# Shaping a minibinder against a siderophore-interacting protein domain

The target was a Brachybacterium protein annotated as containing a siderophore-interacting protein C-terminal domain, and the sequence used may be just one domain of it. The site combined a helix, neighboring strands and several loops, including a stretch near the C-terminus.

Target sequence: MIARTPRHLLIGDEQDVSLLRMVLASFPEDAVGELLLELPNPECPPIPAPDGIALRPLPRAVGAPPGVRACMALGAWIDEWVLDEHASAKGHAIFVGMAGNPFVERWCEAMLGHHPQLHLHRPWRASAPQ

The starting binder, with 93 residues in three helices: EEERRREIRIEIIELLSKLFNVLSFLLFLIDFDKDRDDDRVERRIDKIRKPFSENRSSFVSIASKNGDDDAIIIVITLYSAFEEKIDRFRRRR

Here is the predicted structure of the unmutated complex.
Amino acid sequence: MIARTPRHLLIGDEQDVSLLRMVLASFPEDAVGELLLELPNPECPPIPAPDGIALRPLPRAVGAPPGVRACMALGAWIDEWVLDEHASAKGHAIFVGMAGNPFVERWCEAMLGHHPQLHLHRPWRASAPQ
Amino acid sequence: EEERRREIRIEIIELLSKLFNVLSFLLFLIDFDKDRDDDRVERRIDKIRKPFSENRSSFVSIASKNGDDDAIIIVITLYSAFEEKIDRFRRRR
Repeated sequence: MIARTPRHLLIGDEQDVSLLRMVLASFPEDAVGELLLELPNPECPPIPAPDGIALRPLPRAVGAPPGVRACMALGAWIDEWVLDEHASAKGHAIFVGMAGNPFVERWCEAMLGHHPQLHLHRPWRASAPQ
Repeated sequence: EEERRREIRIEIIELLSKLFNVLSFLLFLIDFDKDRDDDRVERRIDKIRKPFSENRSSFVSIASKNGDDDAIIIVITLYSAFEEKIDRFRRRR
């Protein structure tokens, strides 16, 4: 049995920056993959990560709801690395932030409905602050 | 005074929730990568567990002094879930 090194995808928006910093600090130094960060403006906060994790800012289009650009990028990534004929679901690990974003939640549910073999790790969010 | 206490409660609960989410993804990755180095696995878990425990203890002390029983219950529940997740992971190995 040959195990492949997984390619990691972490995706989130500006509200996930502190969470993503903590997740990436737990990564081994030889992790490879991408961090896709949807931002309301072109300036990107610094997020330390292993050298093999490339940070790609995703500027939010004017007037677009949060999560739209991120889900399009997530879909393209899944097409490239997971669903492509020469890729395997065993070769990926996906963290989807933006907890509580209803567009992102519905998008992820639809994606899993079409491809139930996918594993999209989504953060749990505590109850709304009281 | 009251507004400041509410802000501190929200900030701590959000931090503990983030640490819980970090743990959840870490344990998934260790299983997915089939990492069998128990010492390395435990060191990675401890990097998350230590700040969780320290922030929980500090917050419970402050909330107890302020009589904020609801906040204490939330934090204790989150800590119990955190530790149960680690215990289940260790039993699966």

Binder helix 1 supplied most of the interface, with smaller contributions from helices 2 and 3. In each round, a script made a few substitutions in the best design so far, called the baseline. Nothing was measured in a lab: the structures were predicted, and each effect was judged by how the model rated the interface.

## Helix 1 and the target's helix and strands

Round 1 tried Leu26→Lys/Phe32→Tyr, and predicted affinity fell. Binder Leu26 had only grazed target Ser26, while Phe32 had rested against target Pro6, Lys90 and His92. Both substitutions added polarity, one as a charge and the other as a hydroxyl. The model could not place the variant reliably, so there were no new contacts to explain the loss.

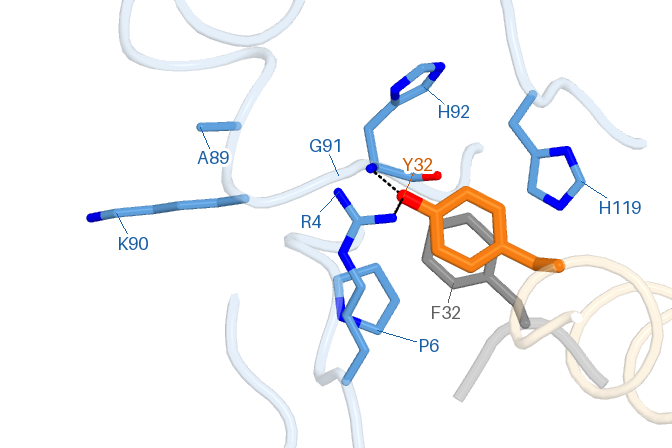
Phe32→Tyr, with the old side chain in gray, the new one in orange and target residues, including Pro6, Lys90 and His92, in blue. Throughout, dashed lines are the polar contacts of just the one model drawn; the text goes by what most predictions agree on, which may be fewer bonds.

In round 2, Phe25→Gln/Arg44→Glu/Ile74→His was disfavored by the calculation. Binder Phe25 had sat among target Val23, Phe27, Ile94, Phe95 and His121, a mostly nonpolar patch where glutamine would probably be a poor fit. Binder Arg44, on helix 2, had donated a hydrogen bond to the backbone of target Ser26, which glutamate cannot do, and Ile74 on helix 3 had no regular partner. The variant's placement was uncertain, leaving these explanations tentative.

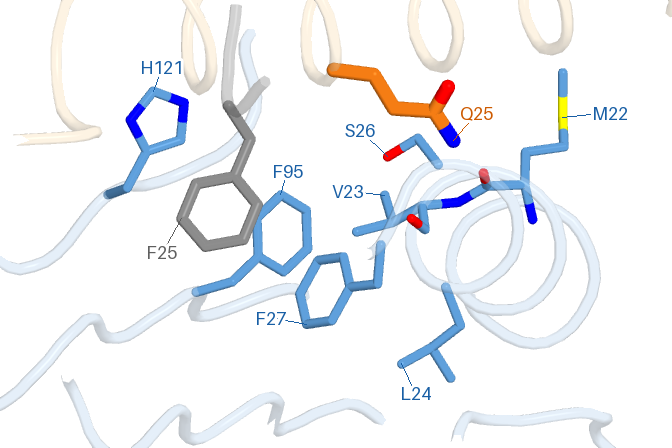
Phe25→Gln laid onto the earlier design's pose, near target Val23, Phe27, Phe95 and His121.

Ser17→Trp/Phe25→Met, in round 3, was predicted to diminish binding. Binder Ser17 had lain at the fringe of target Trp124 and Ala126, where tryptophan may have been too bulky. Methionine kept position 25 hydrophobic but gave up the flat ring that had faced the target's aromatic residues. No dependable pose emerged to separate the two effects.

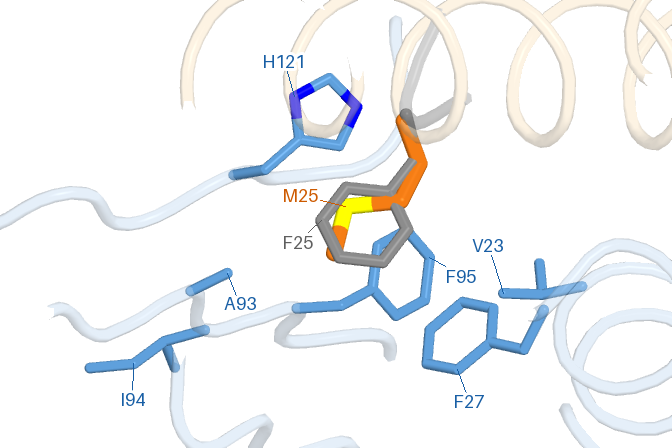
Phe25→Met among target Val23, Phe27, Ile94, Phe95 and His121.

Round 4 introduced Leu19→Ile/Arg44→Phe, and predicted affinity decreased. Binder Leu19 had leaned on target Met22, and isoleucine, which branches closer to the backbone, may have fitted less well. Phenylalanine could not replace the hydrogen bond from binder Arg44 to target Ser26. Again, the modelled complex was too uncertain to read.

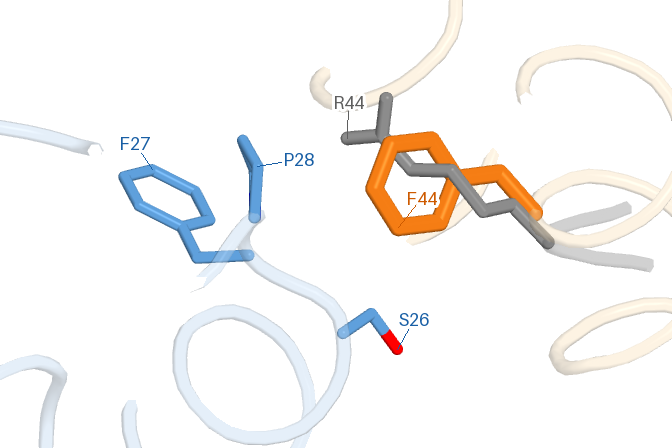
Arg44→Phe beside target Ser26, Phe27 and Pro28.

With Val22→Leu/Leu29→Glu in round 5, predicted affinity fell, leaving the starting design as the baseline. Binder Val22 had nestled against target Met22 and Val23, and binder Leu29 against target His8 and Phe27. Extra bulk at the first position or a partly buried charge at the second could have been costly, though the model settled on no clear arrangement.

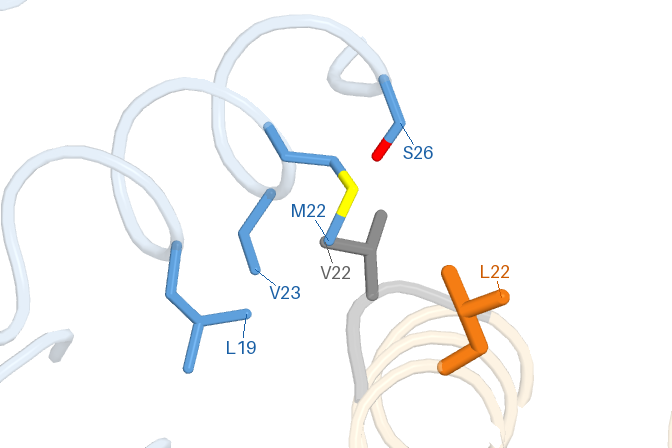
Val22→Leu near target Leu19, Met22, Val23 and Ser26.

## The edge around target Pro6 and Asp30

Round 6 tried Phe32→Leu/Asp33→Arg, and predicted affinity rose sharply, making this the new baseline. At the end of binder helix 1, Leu32 kept the contact with target Pro6 and exchanged target Lys90 and His92 for Ala93, which binder Phe28 now also reached. Binder Asp33 had touched only target Pro6, whereas Arg33 added target Pro28 and a salt bridge to Asp30. Replacing a negative charge with a long, positive side chain near an acidic residue is a plausible source of the gain, but neither substitution was tested alone.

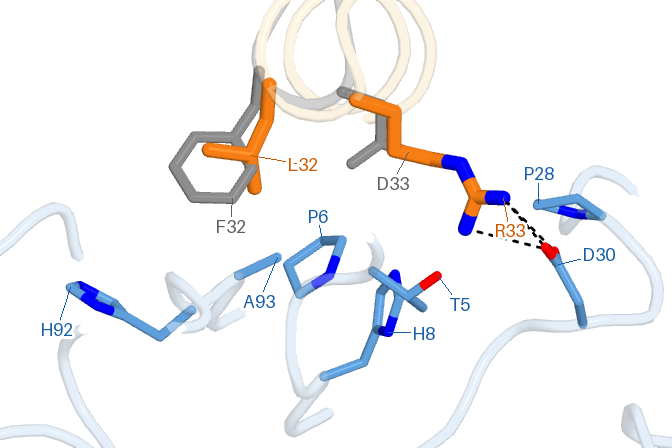
Phe32→Leu/Asp33→Arg with target Pro6, Pro28, Asp30 and Ala93.

## The target's C-terminal loop

In round 7, Ser24→Asn/Asn55→Ala was predicted to diminish binding. Binder Ser24 had formed a hydrogen bond with target His121, but the larger asparagine only brushed that histidine and target Trp124. Position 55, on helix 2, had no lasting contact in either form. Binder Leu78 also lost target Trp124, and new contacts from binder Ile13 to target Ala126 and binder Arg44 to target Pro28 apparently did not compensate.

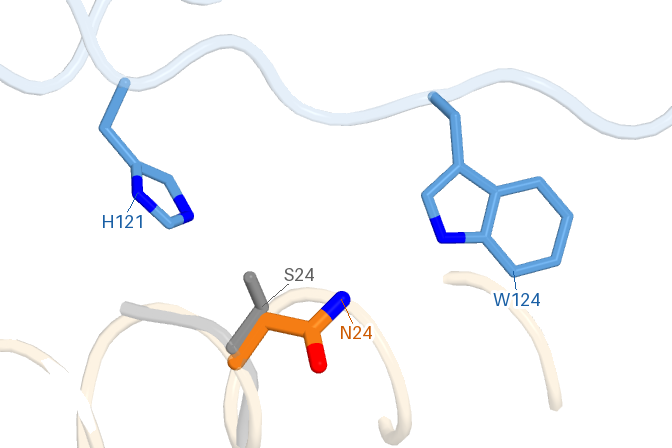
Ser24→Asn beside target His121 and Trp124.

Round 8 brought Glu14→Asp/Ser17→Gly/Arg92→Ser, which increased predicted affinity and was carried forward. Binder positions 14 and 92 had no persistent contact with the target before or after. Ser17 had skimmed target Trp124 and Ala126, and Gly17 skimmed only the tryptophan. The contacts do not explain this gain.

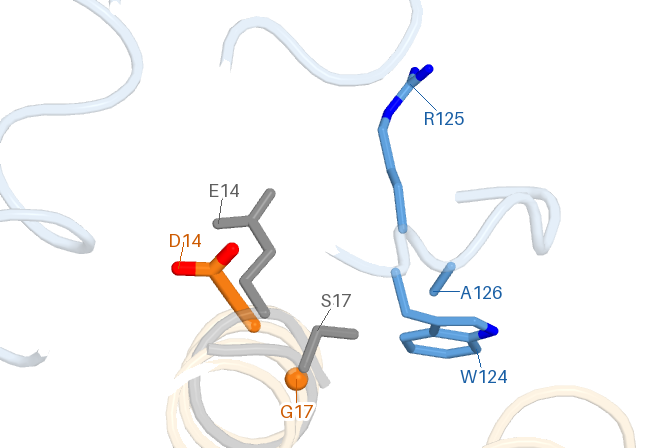
Ser17→Gly and Glu14→Asp near target Trp124, Arg125 and Ala126.

Leu78→Ile/Ser80→Arg, in round 9, was predicted to boost binding, and both substitutions joined the baseline. On binder helix 3, Ile78 retained leucine's contact with target Trp124 and added Ala126, while position 80 had no steady partner either way. Binder Thr77 also met target Trp124, and binder Lys18 settled against target Ser18. Isoleucine's shape may have seated the helix more snugly along the loop, although an indirect contribution from Arg80 cannot be excluded.

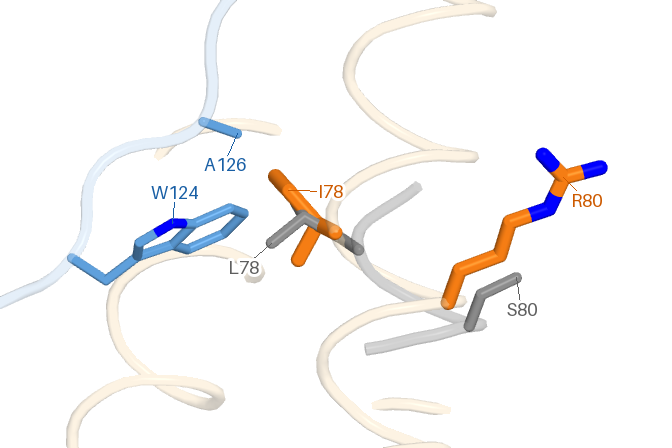
Leu78→Ile/Ser80→Arg with target Trp124 and Ala126.

## The helix face around target Ser18 and Met22

Round 10 tested Arg36→Asp/Pro51→Val, and predicted affinity fell steeply. Binder position 36, in a loop, engaged the target in neither form. Pro51 on helix 2 had also lacked a partner, but Val51 pressed against target Met22 and Ala25. The binder shifted, gaining some contacts while losing those from its Leu15 to target Met22 and from its Lys18 to target Ser18, including a hydrogen bond.

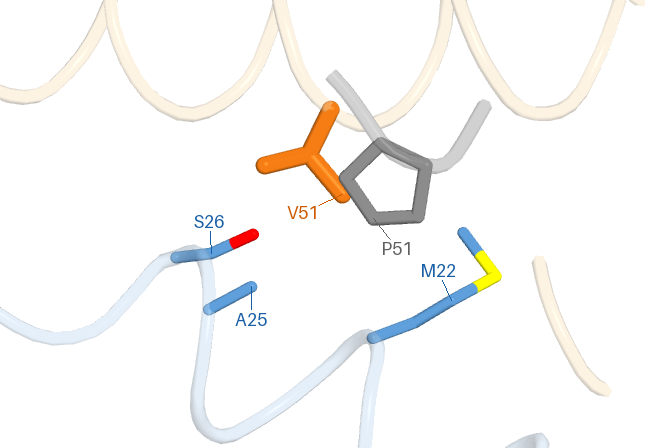
Pro51→Val near target Met22, Ala25 and Ser26, with the old binder laid onto the new pose.

Round 11's Pro51→Val/Phe82→Leu was strongly disfavored by the calculation. Binder position 82 made no regular contact before or after, and Val51 again found target Met22 and Ala25. In the shifted pose, binder Leu26 reached target Ser26 and Phe27, but the same Leu15 and Lys18 contacts disappeared from the binder. New hydrophobic contacts did not guarantee a better interface.

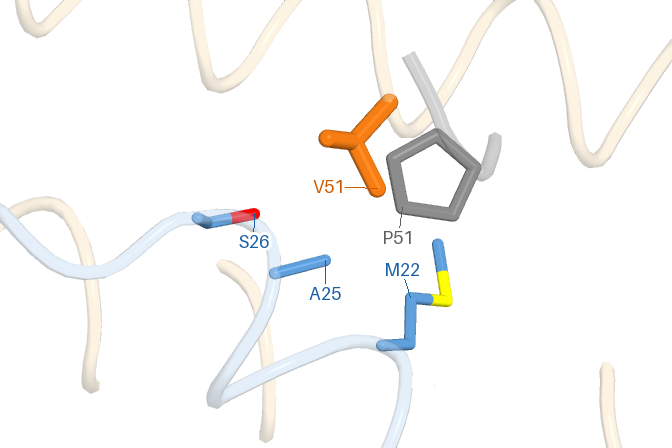
Pro51→Val with target Met22, Ala25 and Ser26, the old binder overlaid on the new pose.

In round 12, Leu15→Tyr/Pro51→Val produced a large decrease in predicted affinity. Where binder Leu15 had touched target Met22, Tyr15 lay against target Leu19 and hydrogen-bonded to target Ser18. Val51 took up its earlier partners, the pose moved, and binder Lys18 lost both target Ser18 and Met22. Although never tested alone, Pro51→Val was common to all three shifts, which suggests that it drew helix 2 toward the target at the expense of helix 1.

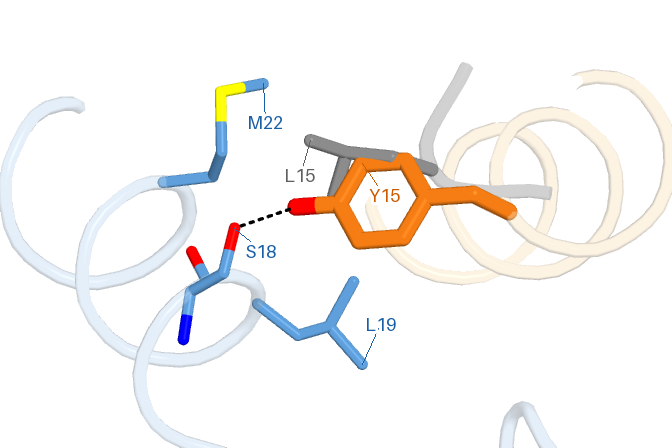
Leu15→Tyr near target Ser18, Leu19 and Met22, with the old binder laid onto the new pose.

Lys18→Gly/Ser24→Asn/Ser53→Gly followed in round 13 and was predicted to diminish binding greatly. Binder Lys18 had hydrogen-bonded to target Ser18 while lying along target Leu19 and Met22, a role suited to its polar tip and long hydrocarbon stem. Glycine left only faint contact, Asn24 again lacked the bond to target His121, and binder Leu15, Phe25 and Thr77 each lost a partner. Position 53 stayed out of the interface, though the added glycines may also have loosened the helices.

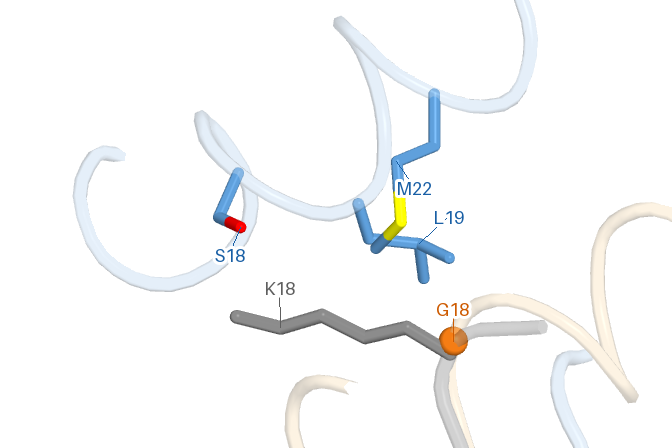
Lys18→Gly beside target Ser18, Leu19 and Met22.

## The middle of helix 1 and its flanks

Round 14 tried Asn21→Ala/Leu29→Thr, and predicted affinity dropped sharply. Binder Ala21 still touched target Pro123 but could not reproduce asparagine's hydrogen bond to the backbone of target Trp124. The shorter Thr29 lost target Phe27 and only grazed target His8 and Ala93. The binder moved, its Ile13 and Asp14 meeting the target's C-terminal loop, perhaps because two anchoring points had been weakened together.

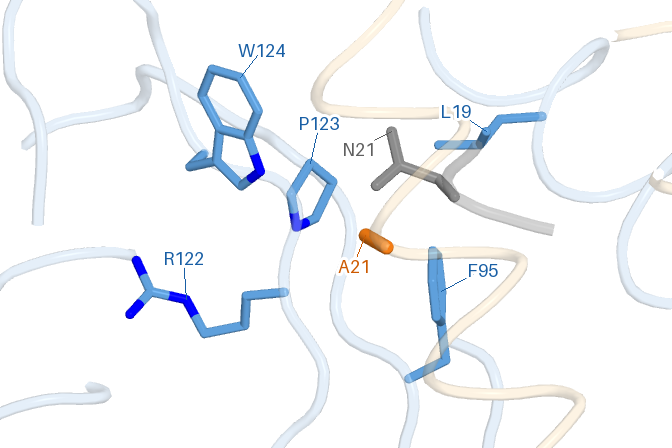
Asn21→Ala near target Phe95, Pro123 and Trp124.

In round 15, Lys18→Gly/Asn21→Ala/Asp70→Glu was heavily disfavored by the calculation. The first two substitutions removed the side chains that had bonded to target Ser18 and the Trp124 backbone, while binder position 70 remained without a partner. As the pose shifted, binder Ser24 also lost its bond to target His121. A new salt bridge from binder Asp14 to target Arg125 was evidently too little in return.

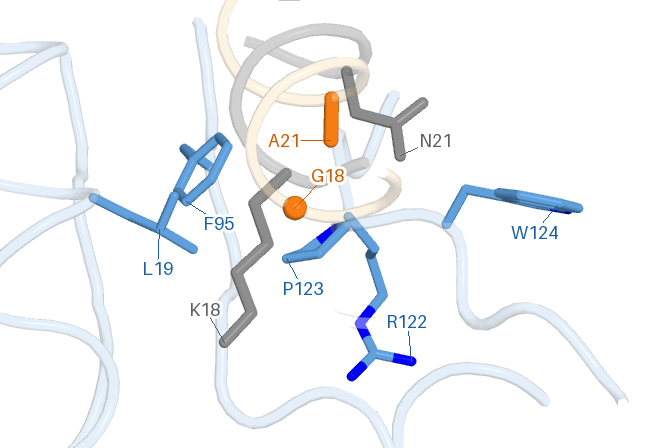
Lys18→Gly/Asn21→Ala near target Leu19, Pro123 and Trp124, with the old binder laid onto the new pose.

With Phe20→His/Lys34→Ile/Ile73→Val in round 16, predicted affinity fell far below the baseline. Binder His20 kept phenylalanine's contact with target Trp124, though with a smaller, more polar ring, and Val73 lost a marginal contact with target Pro129. In the binder loop, Ile34 reached target Pro6, which lysine had not, while the pose shifted and binder Leu32 lost that proline. The new hydrophobic residue may have competed for the same spot.

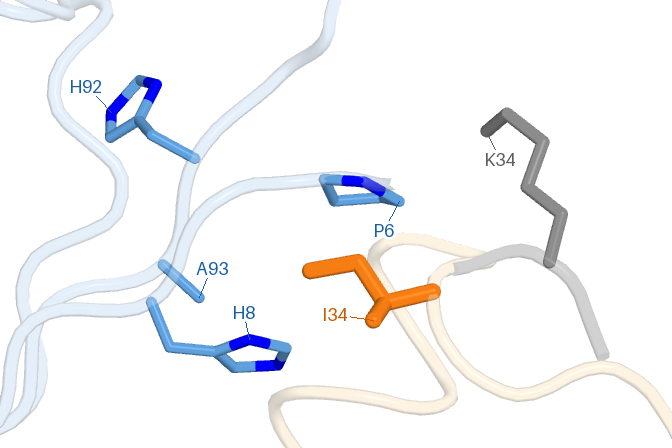
Lys34→Ile near target Pro6, His8, His92 and Ala93, with the old binder laid onto the new pose.

Round 17 introduced Asn21→Asp/Val22→Ile/Ile78→Met, and predicted affinity decreased greatly. Aspartate resembles asparagine in shape but is charged and lacks its hydrogen-bond donor, which may have mattered beside the backbone of target Trp124. The other substitutions reshaped side chains that had fitted against target Met22 and Val23, and against target Trp124 and Ala126. The model gave no trustworthy pose, so the cause remained open.

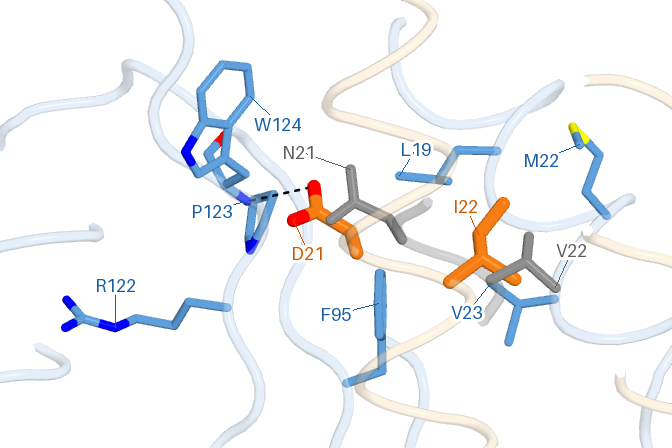
Asn21→Asp/Val22→Ile near target Met22, Val23, Pro123 and Trp124.

## What this target wants from a binder

The best design overall was the baseline from round 9: EEERRREIRIEIIDLLGKLFNVLSFLLFLIDLRKDRDDDRVERRIDKIRKPFSENRSSFVSIASKNGDDDAIIIVITIYRAFEEKIDRFRRSR

It carried Glu14→Asp/Ser17→Gly/Phe32→Leu/Asp33→Arg/Leu78→Ile/Ser80→Arg/Arg92→Ser. Its interface was confidently modelled, and its predicted affinity was far above that of the starting design.

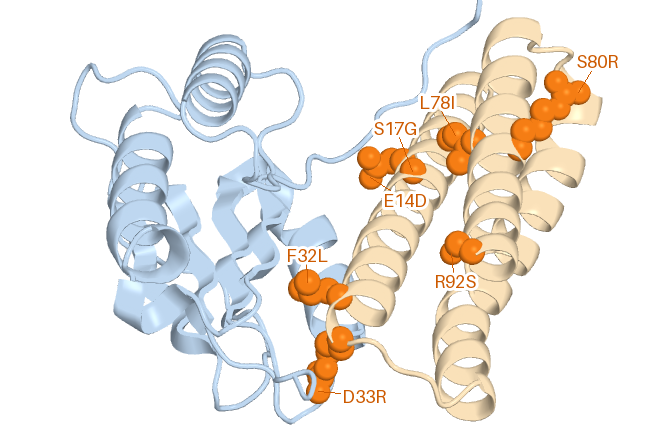
The whole final complex, with the target in pale blue, the binder in pale orange and side chains that differ from the start as orange spheres.

The predictions favor a hydrophobic face on binder helix 1, centered on an aromatic Phe25 between the target's helix and strands. Binder Leu15, Leu19 and Val22 cover target Met22, and binder Phe28, Leu29 and Leu32 extend the face toward the strands and target Pro6. A second cluster, made of binder Phe20, Thr77, Ile78 and Ala81, surrounds target Trp124.

They also favor well-placed polar groups on the binder: Lys18 for target Ser18, Asn21 for the backbone of target Trp124, a small Ser24 for target His121, and Arg44 for the backbone of target Ser26. The largest predicted gain came from binder Leu32 together with a positive Arg33 facing target Asp30.

The calculations argue against trimming those polar side chains, making the hydrophobic face more polar, or adding hydrophobic residues at binder positions 34 and 51, where new contacts came with a displaced pose. Because every round combined substitutions, these preferences for individual positions remain inferences.